The target is the recombination protein NinB from Pseudomonadota, possibly a single domain of it.

Target sequence: MSYPKYFLRSPDIRARASLLVASLPVDQDKPLVIEIKELTRTLAQNALFWAVMTDIAEQVVWHGRKLAKEDWKNVLSAALYQQDVVPNIDGNGFVVLGKSTSKMSVREMRDLIELAQSFGAQQGVKFGDESRRGFDWVAAYGRAAA

Starting minibinder: MTPEERERFDRAVRFLLVYARLRARNFAYKRGLPEDDVEFFDYSVEHSPPPDNIVSVTVRFRLGGEYYQITASMVL

Predicted complex (target, then binder):
């Protein structure tokens, strides 16, 4: 079971985080660790990007398939950035080597996030709060569909 | 065109504009130029009717004294 990550953007989120902390077990031998970090630009971009990938992966059927979020990262990054291609072991095909998000610059991640948000909007994806940051949802969706 | 069809078309055009402009900025990056050097000055939209039903957006830009265009397309 993974524990949720909280971004303390509002008093409501802070309240939910406090309730979770109050419910956590205490154990002298195997304690849980709570770590508080300032939100850096790189951490913020990575969190936003993967939230967007999660929402797309959960909601989009792409050519008859639901792809995992890692597959969506590769599909969308390939639209902007050159991918390496190597022969497979049998020599009868090729493997596309996906670019790791950890190796993308701040500029590259910014552009990929903008593409991903715009793509999801075009596909009718309902984005969560973290997936919406920095995107003009009114311009992308207009008013709610009638 | 129904309101739903119009909305899909509008969403597609918005997405393709974003996509084509991002490709233009990446084009400048690959040539070792700043993205701010890309000067968009026009775009056009084309819609091929059924059965193809393809929408295409072409952005036109200047970079380093040269003129370029990039077309992004999708099926509605």
């Amino acid at each position: 079971m993974s524990y949720p990550k909280y971004f303390l953007r509002s008093p409501d989120i802070r309240a939910r985080a406090s309730l979770l902390v109050a419910s956590l077990p205490v154990d002298q031998d195997k304690p849980l660790v709570i770590e508080i970090k300032e939100l850096t630009r790189t951490l913020a971009q990575n969190a936003l990007f993967w939230a967007v990938m999660t929402d797309i992966a959960e909601q989009v059927v792409w050519h008859g398939r639901k792809l995992a979020k890692e597959d969506w990262k590769n599909v969308l990054s390939a639209a902007l950035y050159q991918q390496d291609v190597v022969p497979n072991i049998d020599g009868n095909g090729f493997v596309v080597l996906g670019k790791s998000t950890s190796k993308m610059s701040v500029r590259e991640m910014r552009d990929l996030i903008e593409l991903a948000q715009s793509f999801g909007a075009q596909q009718g994806v309902k984005f969560g709060d973290e997936s919406r940051r920095g995107f003009d949802w009114v311009a992308a969706y207009g008013r709610a569909a009638a | 065109m129904t309101p739903e069809e119009r909305e899909r078309f509008d969403r597609a055009v918005r997405f393709l504009l974003v996509y084509a402009r991002l490709r233009a900025r990446n084009f400048a990056y690959k040539r070792g130029l700043p993205e701010d050097d890309v000067e968009f000055f026009d775009y056009s939209v084309e819609h091929s009717p059924p059965p193809d039903n393809i929408v295409s957006v072409t952005v036109r830009f200047r970079l380093g004294g040269e003129y370029y265009q990039i077309t992004a397309s999708m099926v509605l």

Every structure and binding outcome here is a computed prediction, and none has been measured.

Q: Does E35W make the binder grip the target better?

A: No, predicted binding is far worse than for the incumbent, the best design so far. The binder's loop residue E35 forms a salt bridge with target R110, although it also lies near the negative D111. Tryptophan removes that charge pair and adds bulk, which may be why the variant cannot be placed reliably on the target.

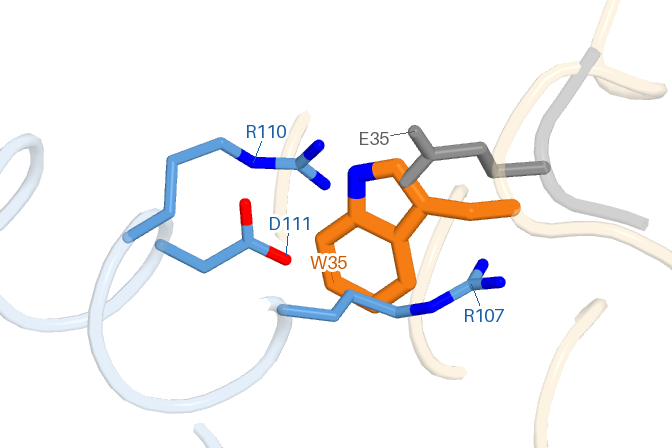
E35W laid onto the earlier design's pose beside target R107, R110 and D111, with the old side chain gray, the new one orange and target residues blue. The close-ups each come from a single predicted structure, whose polar contacts are dashed; the discussion ignores those that don't recur across predictions.

Q: Is binding preserved in the F15M variant?

A: No, it is predicted to fall. F15, on the binder's first helix, rests against target L115, S118, F119 and Q122. Methionine loses L115 and keeps the rest, suggesting that a flexible chain covers this partly hydrophobic patch less well than a broad ring.

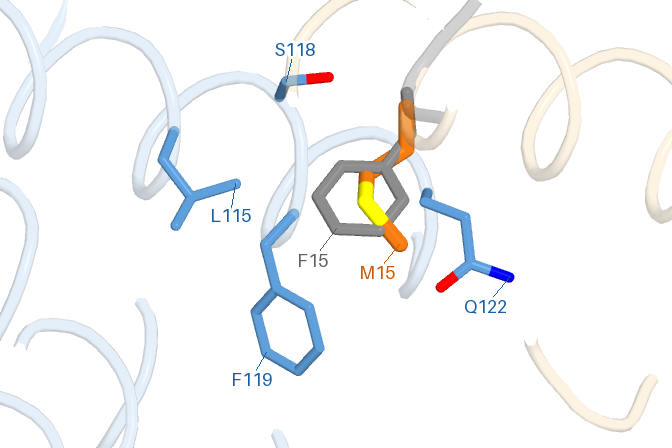
F15M with target L115, S118, F119 and Q122.

Q: Does binding get better or worse with R14K?

A: Most likely neither, according to the prediction. R14, on the binder's first helix, only grazes target S118, A139, A140 and Y141, and lysine still brushes S118 and A140. Trading positive side chains at the fringe seems to matter little.

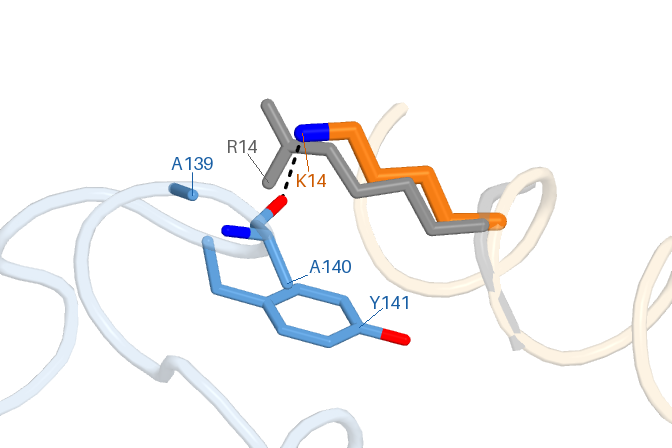
R14K with target A139, A140 and Y141.

Q: Is L22M bad news for binding?

A: Yes, the modelled binding is weaker. L22, on the binder's first helix, nestles against target L80, D111, E114 and L115. Methionine reaches the same residues, and binder E35 even gains a contact with target R107, so the contacts don't explain the drop. Leucine's branched shape may simply fit better.

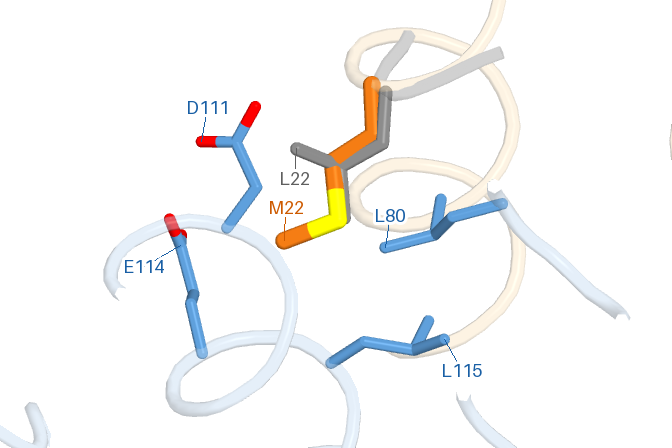
L22M with target L80, D111, E114 and L115.

Q: How does E7R+R11Y+L22F affect affinity?

A: Predicted affinity drops sharply, and no dependable pose emerges. All three positions are on the binder's first helix. E7 has no lasting target contact, R11 leans on target Q122 and Y141, and L22 lies against the patch around target L80 and L115. Phenylalanine might crowd that patch, but the mutations can't be judged separately.

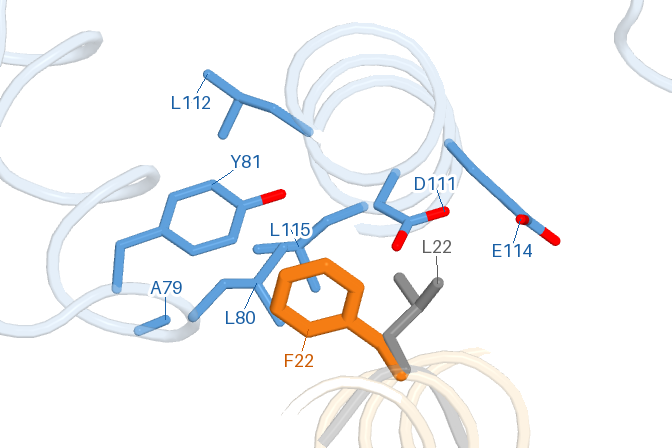
L22F, with the variant laid onto the earlier design's pose, near target L80, D111, E114 and L115.

Q: Does R11T make the binder hold on better?

A: No, predicted binding stays about the same. Threonine at this first-helix position keeps arginine's contact with target Q122 and gives up Y141, while binder E35 picks up target R107. Arginine's length and charge look dispensable here.

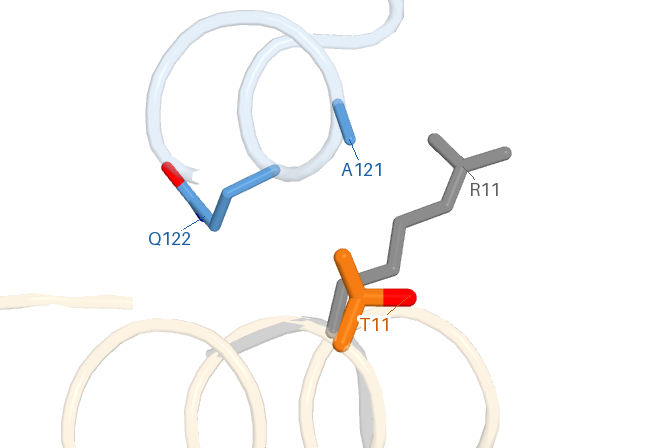
R11T with target A121 and Q122, the old binder laid onto the new pose.

Q: Does binding survive Y29V?

A: It is predicted to survive and improve, so this variant becomes the incumbent. Y29, on the binder's first helix, has no consistent target contact, whereas valine settles against target R107. Binder E35 also gains R107, and binder L22 loses target E114. A compact nonpolar group may sit more easily than tyrosine against the hydrocarbon stretch of that arginine.

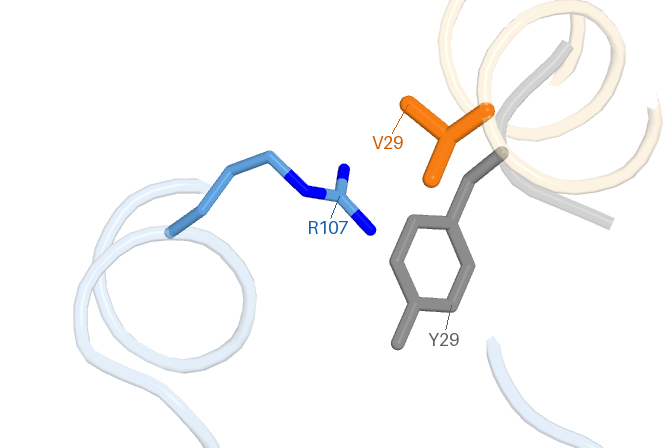
Y29V with target R107.

Q: Which way does binding move with E35R?

A: Down, by prediction. The binder's loop keeps touching target R107 but exchanges its salt bridge with R110 for one with D111. That looks like a fair trade, yet it brings a positive charge to a site with two target arginines. Glutamate probably suits the overall charge better.

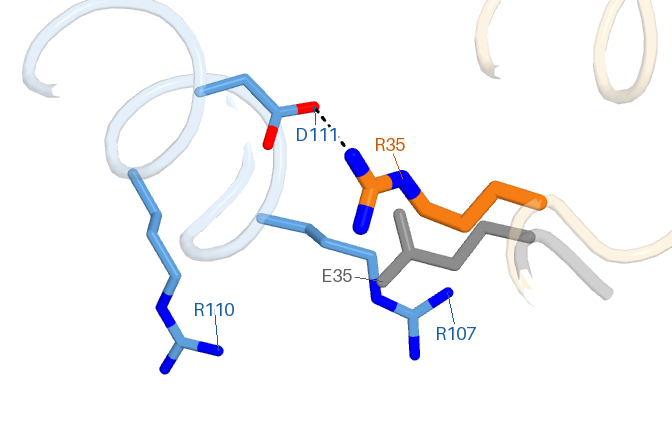
E35R with target R107, R110 and D111.

Q: Does A12R+R25H+E35R spell trouble for binding?

A: Yes, the computed loss is large. On the binder's first helix, R12 presses on target Q122, which alanine only skims, and position 25 has no stable contact before or after. In the loop, R35 pairs with target D111 but sits close to the positive R107, and binder V29 loses its hold on R107. E35R alone costs less, so the other mutations probably contribute, in unknown shares.

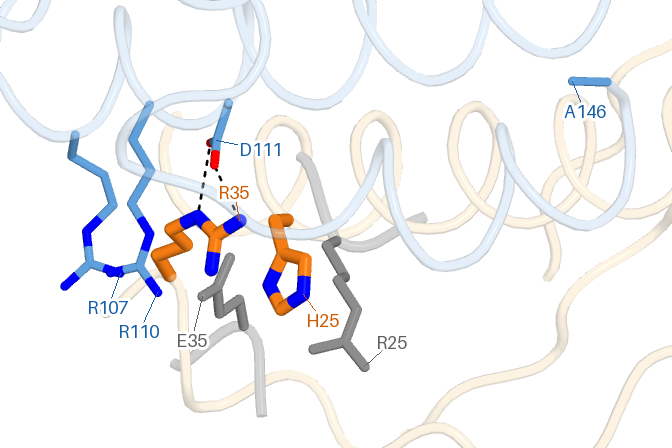
E35R and R25H with target R107, R110, D111 and A146.

Q: What is the effect of F15S on affinity?

A: Predicted affinity falls steeply, and the model finds no convincing placement for the binder. Small, polar serine presumably cannot replace the ring's contacts with target L115, S118, F119 and Q122. The loss is greater than with methionine, which retains some hydrophobic bulk.

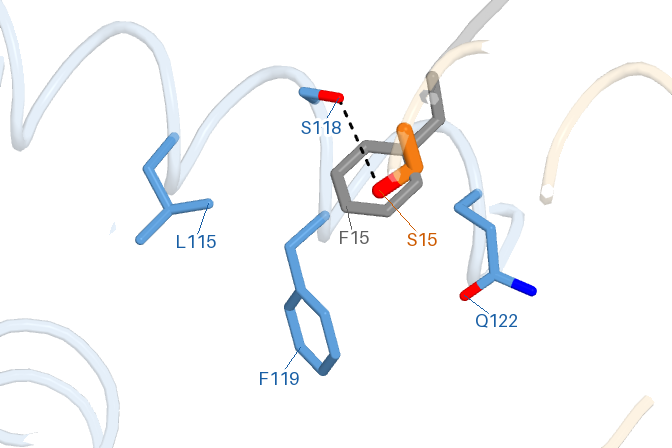
F15S with target L115, S118, F119 and Q122.

Q: Does V18P strengthen binding?

A: No, predicted binding is much weaker, with no trustworthy pose. Binder V18 sits against target E114 and S118. Proline lacks the backbone NH that a helix needs for hydrogen bonding, so it probably distorts the first helix as well as disturbing those contacts.

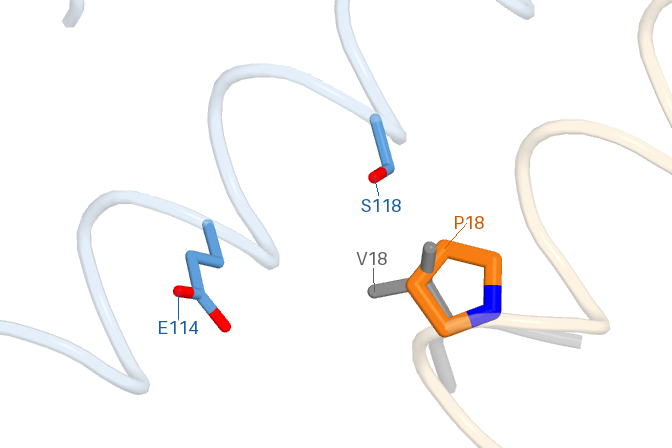
V18P with target E114 and S118.

Q: Is binding maintained with F15R?

A: No, it is predicted to drop heavily, and the binder's position becomes uncertain. Arginine has plenty of size, but it would put a charge where the ring meets the greasy target residues L115 and F119. Bulk alone appears insufficient.

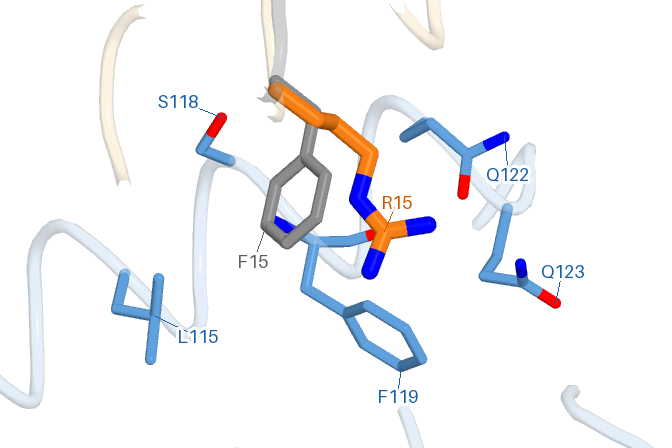
F15R laid onto the earlier design's pose, with target L115, S118, F119, Q122 and Q123.

Q: Is binding better or worse with Y19L+D52P+L63A?

A: Better, the prediction says, and this becomes the new incumbent. Y19, on the binder's first helix, touches target A79, L80 and L115 and hydrogen-bonds to the A79 backbone. Leucine keeps only the packing with A79 and L115, but the pose shifts and binder R23 now makes a hydrogen bond to that backbone.

Binder positions 52, in a loop, and 63, in the second strand, have no regular target contact before or after. They could still act through the fold, so the gain belongs to the set.

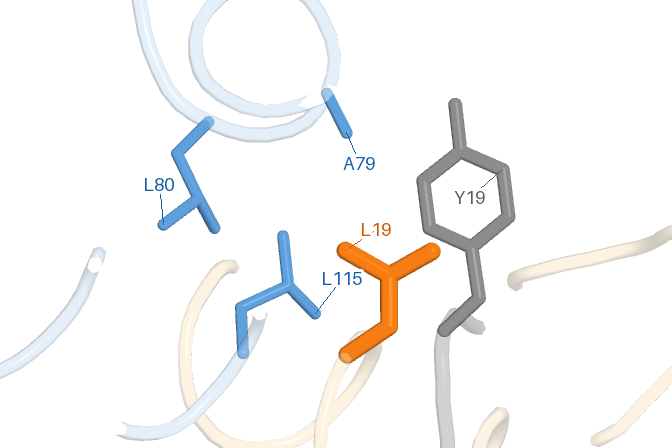
Y19L with target A79, L80 and L115.

Q: Is T2S bad for binding?

A: It is predicted to be neither good nor bad. The pose moves, but neither threonine nor serine engages the target from this loop at the binder's N-terminus, which fits the neutral result.

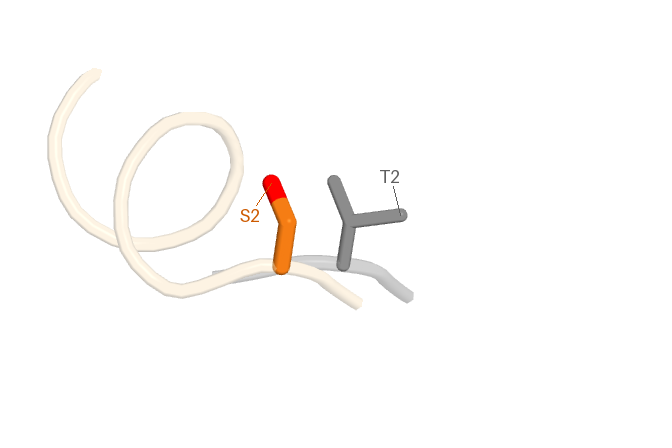
T2S, with no target residue close enough to be drawn.

Q: What does V18S+L19I+L22F do to affinity?

A: Computed affinity decreases greatly, and no reliable pose is found. These neighbors on the binder's first helix cover a continuous surface: V18 meets target E114 and S118, L19 meets A79 and L115, and L22 meets L80, D111 and L115. Reshaping them together may spoil the fit. L22F appears in the earlier poorly placed triple too, which makes it a suspect without isolating it.

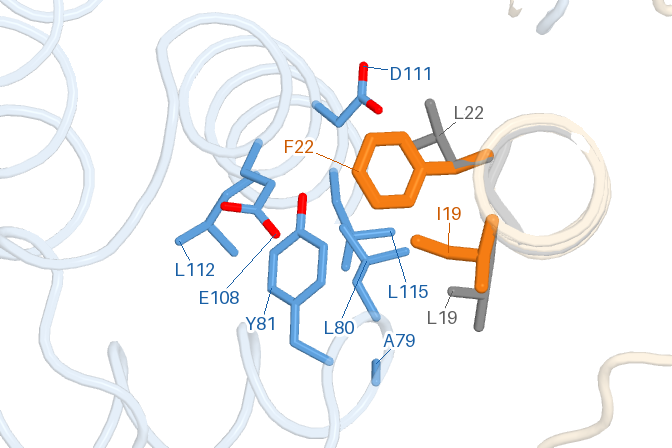
L22F and L19I, with the variant laid onto the earlier design's pose, near target A79, L80, D111 and L115.

Q: Does V18S on its own improve binding?

A: No, the modelled binding is worse. The pose shifts, and serine only just reaches target E114 and S118, where valine sits snugly. Valine's nonpolar branches probably fill that space better. The loss is smaller than in the preceding triple, so V18S is unlikely to explain all of that result.

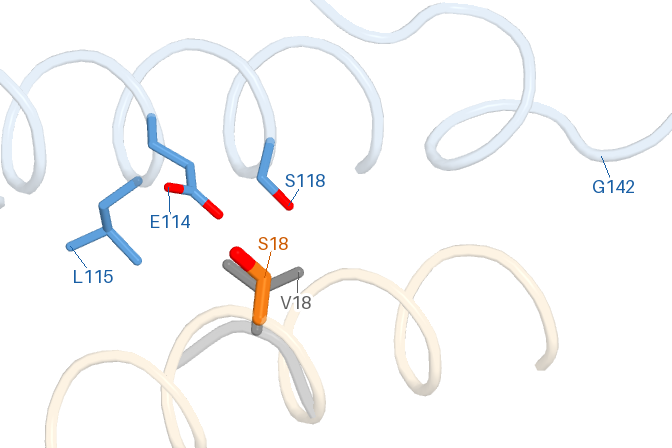
V18S with target E114, L115, S118 and G142.

Q: Is binding preserved with M74Q?

A: Preserved and improved, as predicted, making this variant the incumbent. M74, on the binder's third strand, simply lies against target Q122. Glutamine is similar in length, but its amide forms a hydrogen bond with Q122. Giving a polar target residue a polar partner plausibly accounts for the gain.

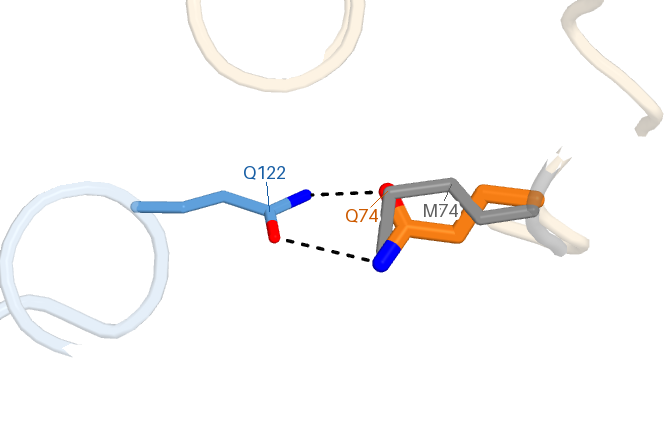
M74Q with target Q122.

Q: Does F15N help or hurt binding?

A: It is predicted to hurt badly. Asparagine on the binder's first helix hydrogen-bonds to target S118 and still touches Q122, but it loses the ring's contacts with L115 and F119. The new bond apparently cannot repay the lost hydrophobic packing.

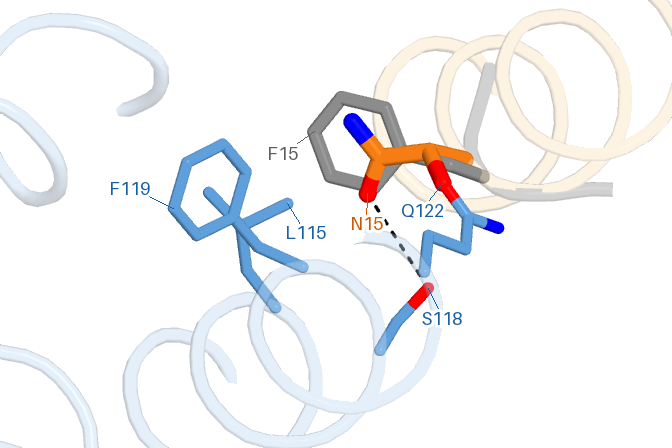
F15N with target L115, S118, F119 and Q122.

The best design overall carries Y19L+Y29V+D52P+L63A+M74Q. It is predicted to bind far better than the starting design, with a confidently modelled interface.

Final sequence: MTPEERERFDRAVRFLLVLARLRARNFAVKRGLPEDDVEFFDYSVEHSPPPPNIVSVTVRFRAGGEYYQITASQVL

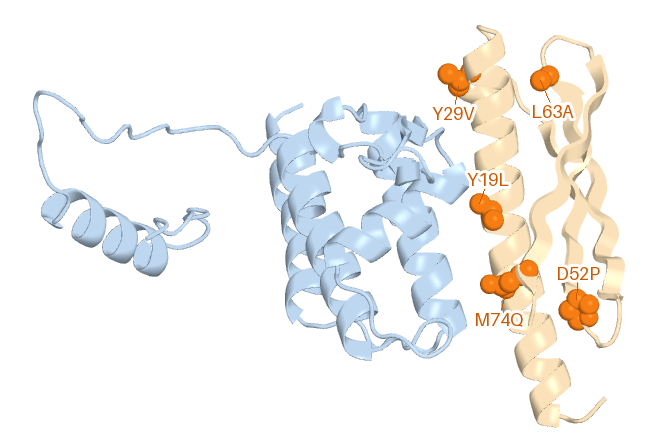
The whole final complex, with the target pale blue, the binder pale orange and the side chains that differ from the start shown as orange spheres.

So what does this target want? The predictions favor a first helix that lays well-fitted hydrophobic side chains across the target's helical surface. Binder position 15 wants phenylalanine against target L115, S118, F119 and Q122, and every replacement tried does worse. Valine suits binder position 18, against target E114 and S118, and leucine suits position 22, against L80, D111 and L115. Leucine at binder position 19 fits by target A79 and L115, though it arrives only as part of a set.

Around that core, the predictions favor valine at binder position 29 against target R107, glutamate at 35 to pair with R110, and glutamine at 74 to hydrogen-bond with Q122. In the final model, binder R23 bonds to the target's A79 backbone, and binder N26 to the L80 backbone and to R107, although neither position is mutated here. Binder positions 2, 11 and 14 tolerate the single substitutions tried.

The predictions argue against small, polar or charged residues at binder position 15, serine or proline at 18, and tryptophan or arginine at 35. At position 22 they disfavor methionine and, less conclusively, phenylalanine. A new hydrogen bond or salt bridge is no guarantee of progress, since its value seems to depend on what it replaces and which charges surround it.